Design review of a minibinder against a NIPSNAP domain

The starting design is an 81-residue minibinder that lays its β-sheet against the strands of a NIPSNAP domain-containing protein from Candidatus Thorarchaeota. All structures and binding effects described here are computed, and none has been measured.

Target sequence: MTIVMLYHTTVKPDAAEIMDEIRNGFKVLYKKYGINVLGHWKSVEQPNESYYMVQYTSEDDYQQKTQALHDDEQYLRFTSQLNEIRTDFKSTKLTPK

Starting design: ERSVYEVALFDSIEEAERYARELLRARGARFEVRRLSELRLRFRVILPDGSLYLANITRVEDEEGEEVIMFVLRYVARLPR

Predicted complex (target, then binder):
Amino acid sequence: MTIVMLYHTTVKPDAAEIMDEIRNGFKVLYKKYGINVLGHWKSVEQPNESYYMVQYTSEDDYQQKTQALHDDEQYLRFTSQLNEIRTDFKSTKLTPK
Amino acid sequence: ERSVYEVALFDSIEEAERYARELLRARGARFEVRRLSELRLRFRVILPDGSLYLANITRVEDEEGEEVIMFVLRYVARLPR
């Protein structure tokens, strides 16, 4: 069963460009581990607010690749950088049928 | 966290709002709609079982600058009783 993760992130108003740089780093990591990026959108009204969707082929695929990301030093660095500028974050698991 | 939620894309805020109202009415929800700006609506939603949800309808753009309307409905909490 396909798993889609939706990440809804808001950063400090002056950090939108830094968020974009960090996102490009995440895109490279998702490609490295074969995680399909469905899309990335930013609010037209507030460019510091973004939505990011990635897809896994199964729950098992999600667990395996998430563990691999957590063991990746670049992933940990990007996550730490994002945490420094983030003011709100919501992650949601979608299970489309 | 084991919430029912939904994400959908639309060409216009009017289409997204119509969809949201129909969806919520079909579920028996009580809801309030607040326009936060020309580009953003927020729904505060209570289902018959006491579940609280929030929905946002927002104009967004992708990396190519293509604009679309995004509807996101998220679970927040279970209200007591």

The binder's fourth strand pairs with the target backbone, Arg59 with target Val44 and Glu61 with target Lys42. Between them, binder Val60 sits among target Trp41, Lys42, Ser43 and Tyr51, and binder Met70 covers the same aromatic residues. Around this center, binder Arg40 forms salt bridges with target Glu45 and Glu49, binder Glu63 pairs with target Lys27, and binder Tyr5 lies along target Thr92 to Leu94. This design is the current lead until another outperforms it in silico.

Leu39→Gly/Gly50→Asn leaves predicted affinity about the same and is not kept. Loop residue Leu39 rests against target Val44 and Glu45, whereas glycine offers only a backbone hydrogen bond to Glu45. Binder Arg40 also loses its links to target Ser43 and Glu45, and position 50 stays off the interface. The leucine's packing appears replaceable.

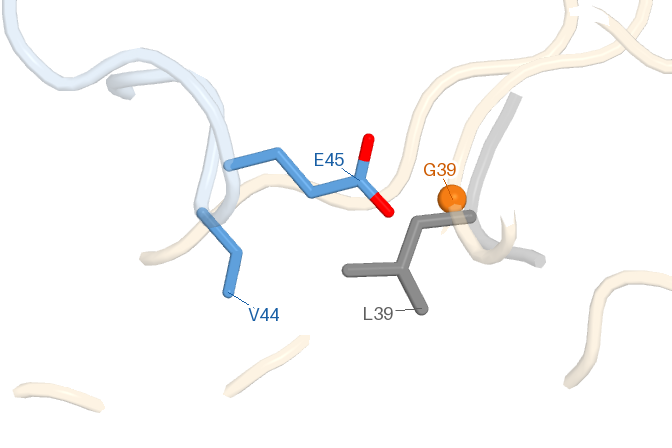
Leu39→Gly beside target Val44 and Glu45, with the old side chain in gray, the new residue in orange and the target's residues in blue. Each close-up shows one of several predicted models, with close polar atoms joined by dashes; the text goes by what most predictions agree on, which may be fewer bonds.

Leu39→Tyr/Asn56→Leu/Thr58→Val is about as likely to bind as the current lead, by the model, so the lead stands. Val58 settles against target Tyr51, which threonine only grazes, but Tyr39 keeps target Glu45 while leaving Val44, and Leu56 hardly reaches the target. Small gains and losses may cancel.

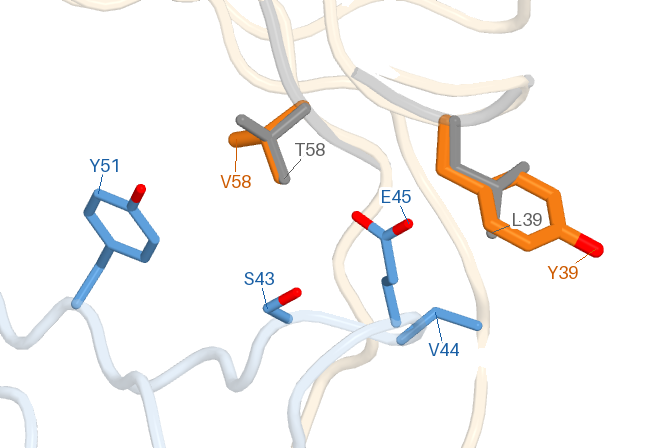
Leu39→Tyr and Thr58→Val with target Ser43, Val44, Glu45 and Tyr51.

Val60→Leu/Glu63→Val/Arg74→Ala underperforms in silico. Leu60 keeps valine's neighbors, though it must fit a longer side chain among them. Val63 gives up the salt bridge to target Lys27 and most of the contact with His40. Ala74 removes a positive charge near target Lys90, along with the packing there. The lost salt bridge is a plausible cause, but it is not isolated.

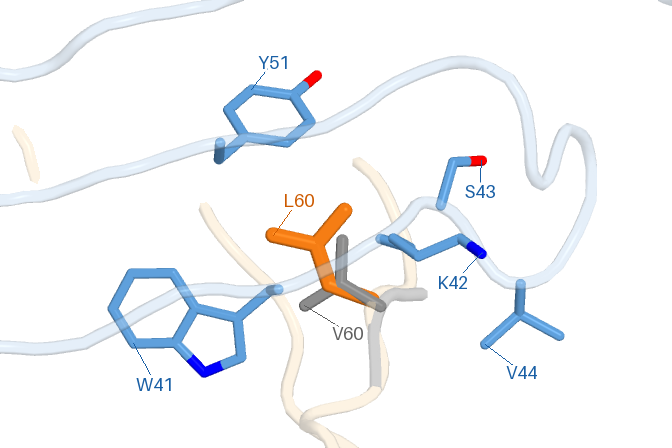
Val60→Leu among target Trp41, Lys42, Ser43, Val44 and Tyr51.

With Tyr5→Leu/Ser37→Asn/Val60→Asp, predicted affinity falls sharply. The binder can no longer be placed reliably, so there are no new contacts to read. The mutations alter the residue along target Thr92 to Leu94, a hydrogen-bond partner of target Glu45, and the central valine. Asp60 is the likeliest culprit, since burying a carboxylate against target Trp41 and Tyr51 would strip it of water with little in return.

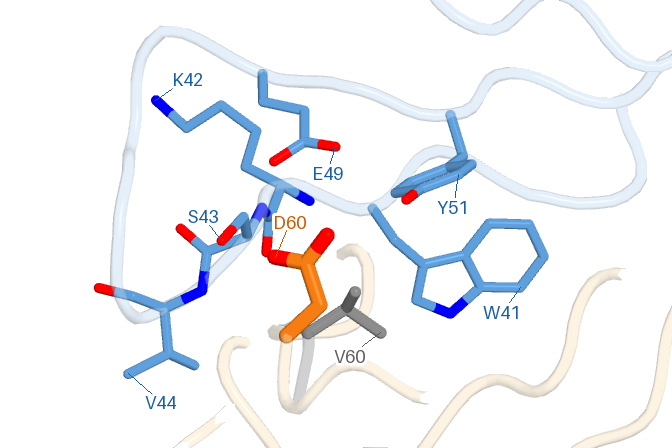
Val60→Asp, laid onto the earlier design's pose, with target Trp41, Lys42, Ser43, Glu49 and Tyr51.

Tyr5→Asn/Arg59→Tyr is computed to be favorable and becomes the current lead. Asn5 retains contact with target Thr92 and the hydrogen bond to the Lys93 backbone, but releases Leu94. Tyr59 keeps arginine's backbone pairing and packing with target Val44, while binder Val7 gains target Met53. These contacts do not clearly explain the gain, though tyrosine's preference for β-strands may help steady the pairing strand.

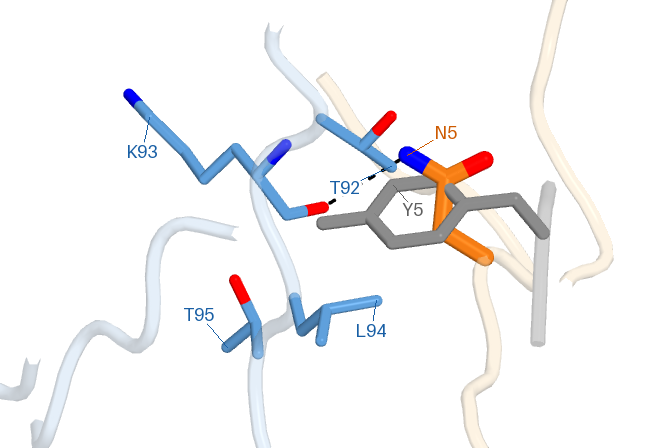
Tyr5→Asn alongside target Thr92, Lys93, Leu94 and Thr95.

Predicted affinity is lower for Arg40→Lys/Glu63→Phe than for this new lead. Lys40 holds the salt bridge to target Glu49 but loses Glu45 and Gln46, which arginine's broad guanidinium group also reaches. Phe63 lies against target His40 and Lys42 but cannot pair with Lys27. Either loss of polar contact could be responsible.

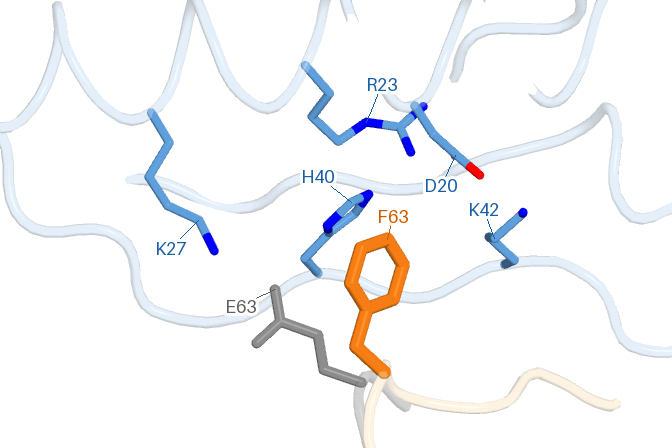
Glu63→Phe near target Asp20, Arg23, Lys27, His40 and Lys42.

Ser3→Glu/Arg40→Lys/Glu63→Asn is computed to be unfavorable. Glu3 loses serine's faint touch on target Lys93, and Lys40 again reaches only target Glu49. Asn63 hydrogen-bonds to target His40, but the Lys27 salt bridge is gone. Because this design and the previous one share both main losses, their costs cannot be separated.

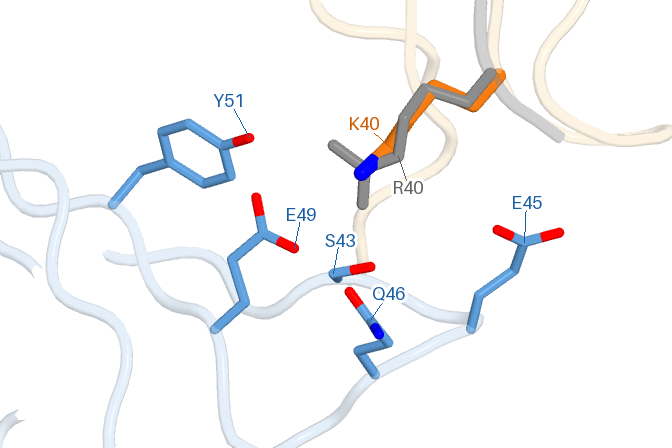
Arg40→Lys with target Ser43, Glu45, Gln46, Glu49 and Tyr51.

Leu9→Phe/Thr58→Val/Glu67→Arg outperforms the current lead in silico and replaces it. Phe9 sets an aromatic ring against target Trp41 in place of leucine. Val58 swaps a hydroxyl for a methyl and makes fuller contact with target Tyr51. Arg67 rests on target Val44 as glutamate does, and binder Val7 loses target Met53. Better nonpolar cover of the target's rings is a reasonable explanation, although Thr58→Val brought no net predicted gain in its earlier combination, and no single mutation can be credited.

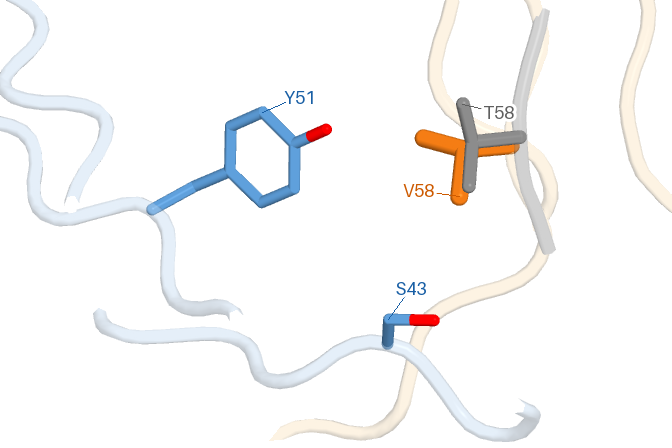
Thr58→Val beside target Ser43 and Tyr51.

Ser3→Trp/Val60→Trp is far less likely to bind, by the model, and yields no dependable bound arrangement. Ser3 only brushes target Lys93, whereas Val60 is surrounded by target Trp41, Lys42 and Tyr51. An indole there probably forces the paired strands apart, which suggests that size matters at this position as well as hydrophobicity.

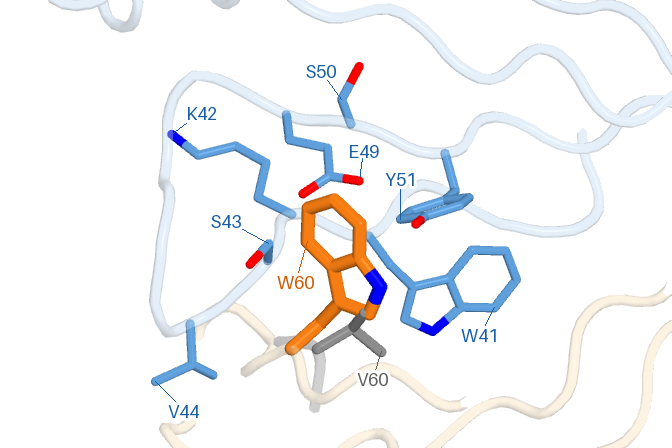
Val60→Trp, laid onto the earlier design's pose, with target Trp41 to Val44 and Glu49 to Tyr51.

For Arg27→Pro/Arg40→Glu/Glu61→Asp, predicted affinity is much lower. Glu40 loses the hydrogen bond to target Ser43 and the salt bridge to Glu49, and brings a negative charge to an acidic patch. Pro27 removes a like charge near target Lys97 but may disrupt the binder's helix. Asp61 preserves the backbone pairing with target Lys42, although aspartate suits strands poorly. The charge reversal has the clearest footprint, but all three may contribute.

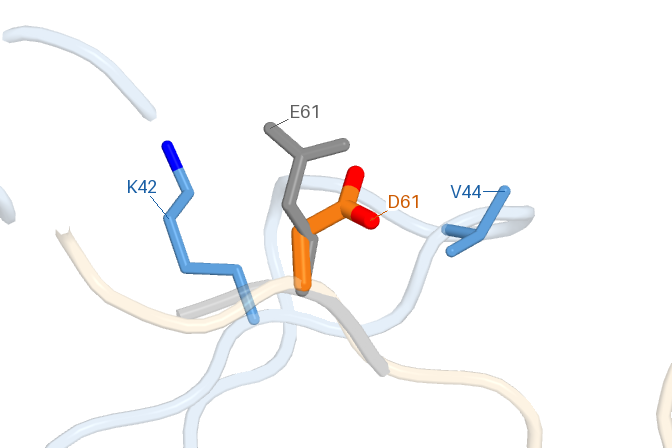
Glu61→Asp next to target Lys42 and Val44.

Ser37→Leu/Leu39→Tyr/Glu61→Val is computed to be roughly neutral and is not carried forward. Leu37 trades a hydrogen bond to target Glu45 for packing against Glu45 and Gln46, and Tyr39 adds a backbone hydrogen bond to that glutamate. Val61 keeps the strand pairing and adds side-chain contact with target Lys42 and Val44. Binder Arg40 loses target Ser43, perhaps offsetting these additions.

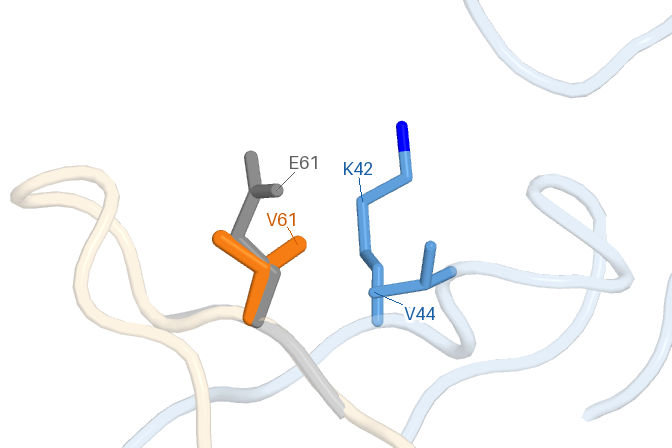
Glu61→Val with target Lys42 and Val44.

Leu39→Tyr/Glu61→Val, with Ser37 left in place, performs on a par with the current lead in silico. Tyr39 spreads over target Val44 as well as Glu45, Val61 leans on target Lys42, and binder Arg40 again loses target Ser43. Comparison with the previous design suggests that serine and leucine serve about equally at position 37.

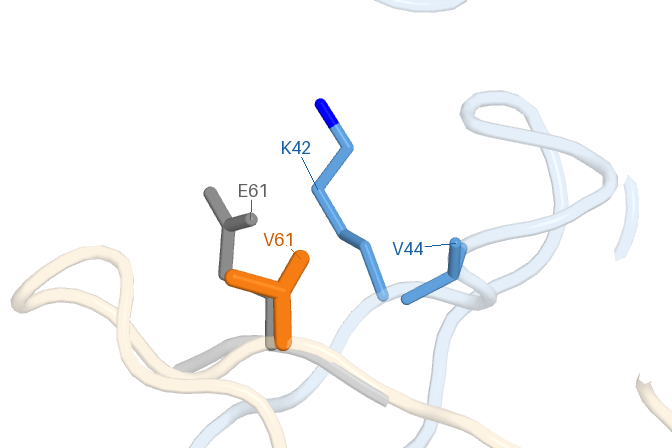
Glu61→Val beside target Lys42 and Val44.

With Ser37→Leu/Val72→Ile, predicted affinity holds about steady. The larger Ile72 reaches target Tyr51 in addition to Leu6, and Leu37 again lies against target Glu45 and Gln46. The binder backbone at positions 38 and 39 gains hydrogen bonds to target Glu45, while binder Arg40 loses target Ser43. Added contact does not by itself improve the prediction.

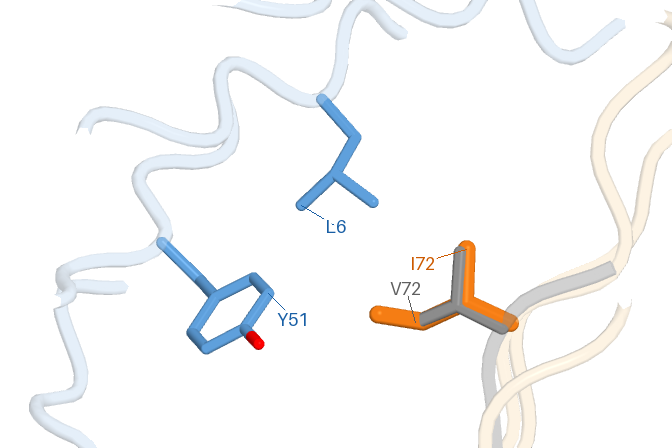
Val72→Ile with target Leu6 and Tyr51.

Leu36→Gln/Glu61→Val is about as likely to bind as the current lead, by the model. Neither residue at position 36 engages the target. Val61 keeps its backbone pairing and touches target Lys42 and Val44, and the bond from binder Arg40 to target Ser43 drops out once more at no evident net cost.

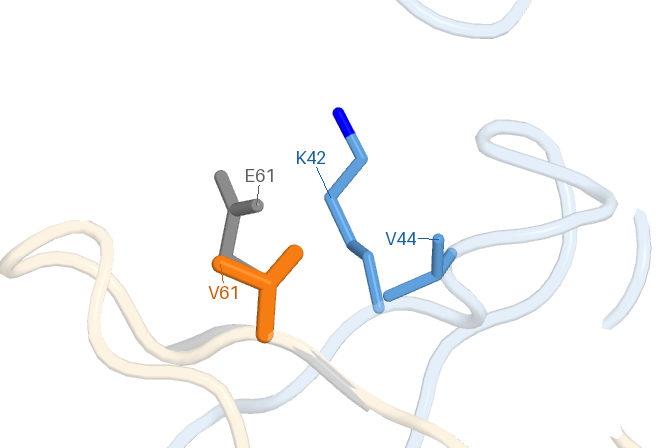
Glu61→Val near target Lys42 and Val44.

Glu38→Lys/Glu61→Val leaves predicted affinity essentially unchanged, and the current lead stays. Lys38 comes just within reach of target Glu45 without forming a salt bridge, and Val61 again meets target Lys42 and Val44. Across the designs with Val61, the backbone bond appears to matter more than the choice between glutamate and valine.

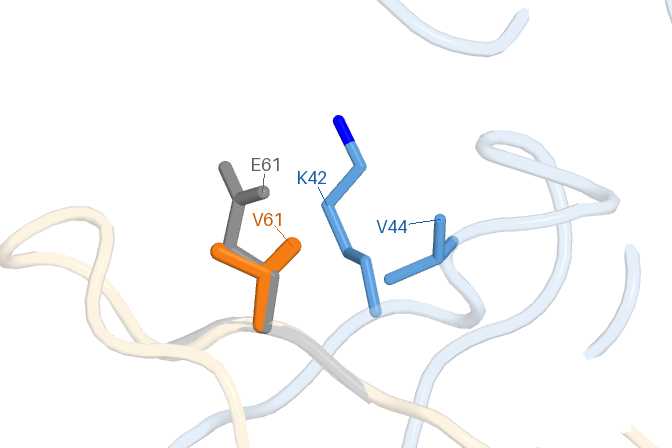
Glu61→Val alongside target Lys42 and Val44.

Ser3→Trp/Phe9→Leu/Tyr59→Gln underperforms in silico. Trp3 finds no lasting contact, Leu9 only skims target Trp41, and Gln59 keeps tyrosine's pairing and packing with target Val44. Binder Glu63 and Arg74 also lose packing against target His40 and Thr92, respectively. The result is consistent with a benefit from the aromatic residues at 9 and 59, without showing which matters more.

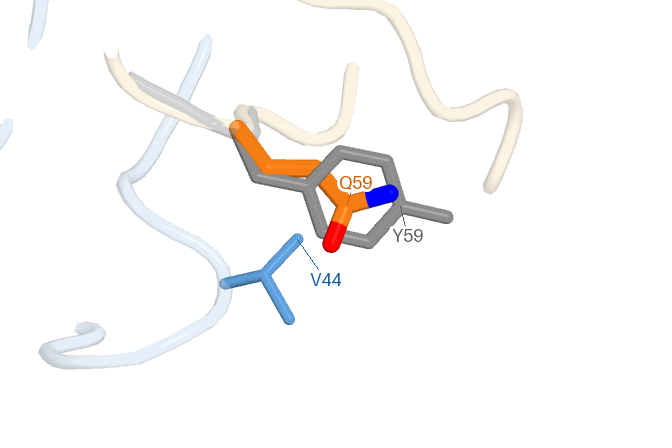
Tyr59→Gln beside target Val44.

Val58→Tyr/Arg67→Tyr is computed to be strongly unfavorable. The new tyrosines keep the old partners, target Tyr51 and Val44, and the only lost bond, from binder Arg40 to target Ser43, also disappears in neutral designs. The contacts therefore do not explain the drop. Crowding by a large ring at position 58, near the interface center, is one possibility.

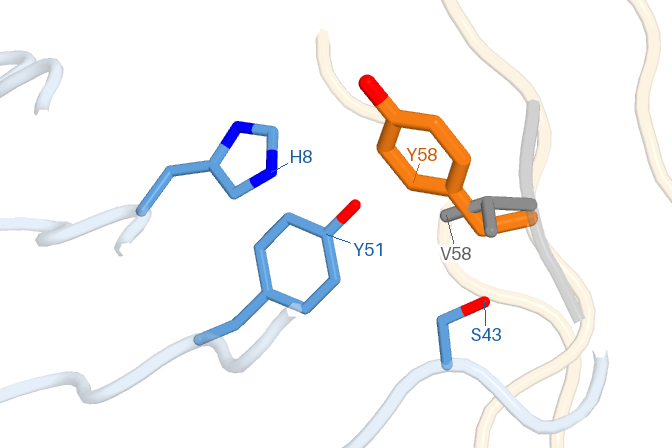
Val58→Tyr with target His8, Ser43 and Tyr51.

The best design overall carries Tyr5→Asn/Leu9→Phe/Thr58→Val/Arg59→Tyr/Glu67→Arg. Its predicted affinity is much higher than the starting design's, and its interface is modelled with confidence.

Final design: ERSVNEVAFFDSIEEAERYARELLRARGARFEVRRLSELRLRFRVILPDGSLYLANIVYVEDEEGERVIMFVLRYVARLPR

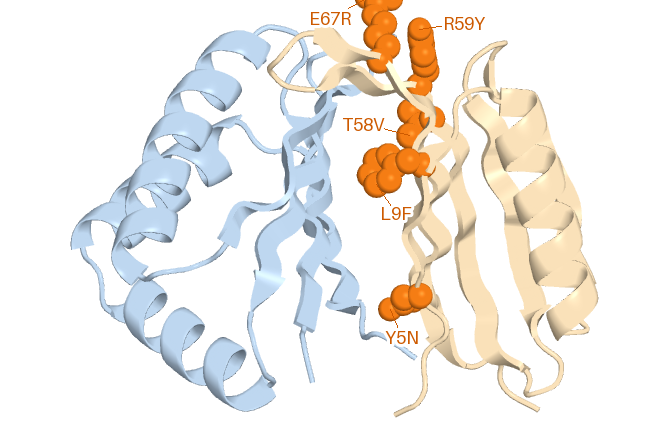
The final complex, with the target in pale blue, the binder in pale orange and the side chains that differ from the start as orange spheres.

The predictions favor a binder that pairs the backbone of positions 59 and 61 with target Val44 and Lys42, and covers target Trp41 and Tyr51 with well-fitted nonpolar side chains. In the best design these are compact valines at 58 and 60, phenylalanine at 9 and the never-varied methionine at 70. Tyrosine at 59, asparagine at 5 and arginine at 67 belong to the favored combinations, though their separate contributions are unknown. At the rim, the predictions favor complementary charges, with binder Arg40 facing target Glu49 and binder Glu63 facing target Lys27.

The changes to avoid, each seen only alongside other mutations, are a charged or larger residue at binder position 60, tyrosines at 58 and 67 together, lysine or glutamate at 40, an uncharged residue at 63, and proline in the helix. The substitutions tried at binder positions 36 to 39, valine at 61 and isoleucine at 72 appear tolerated, but bring no predicted gain.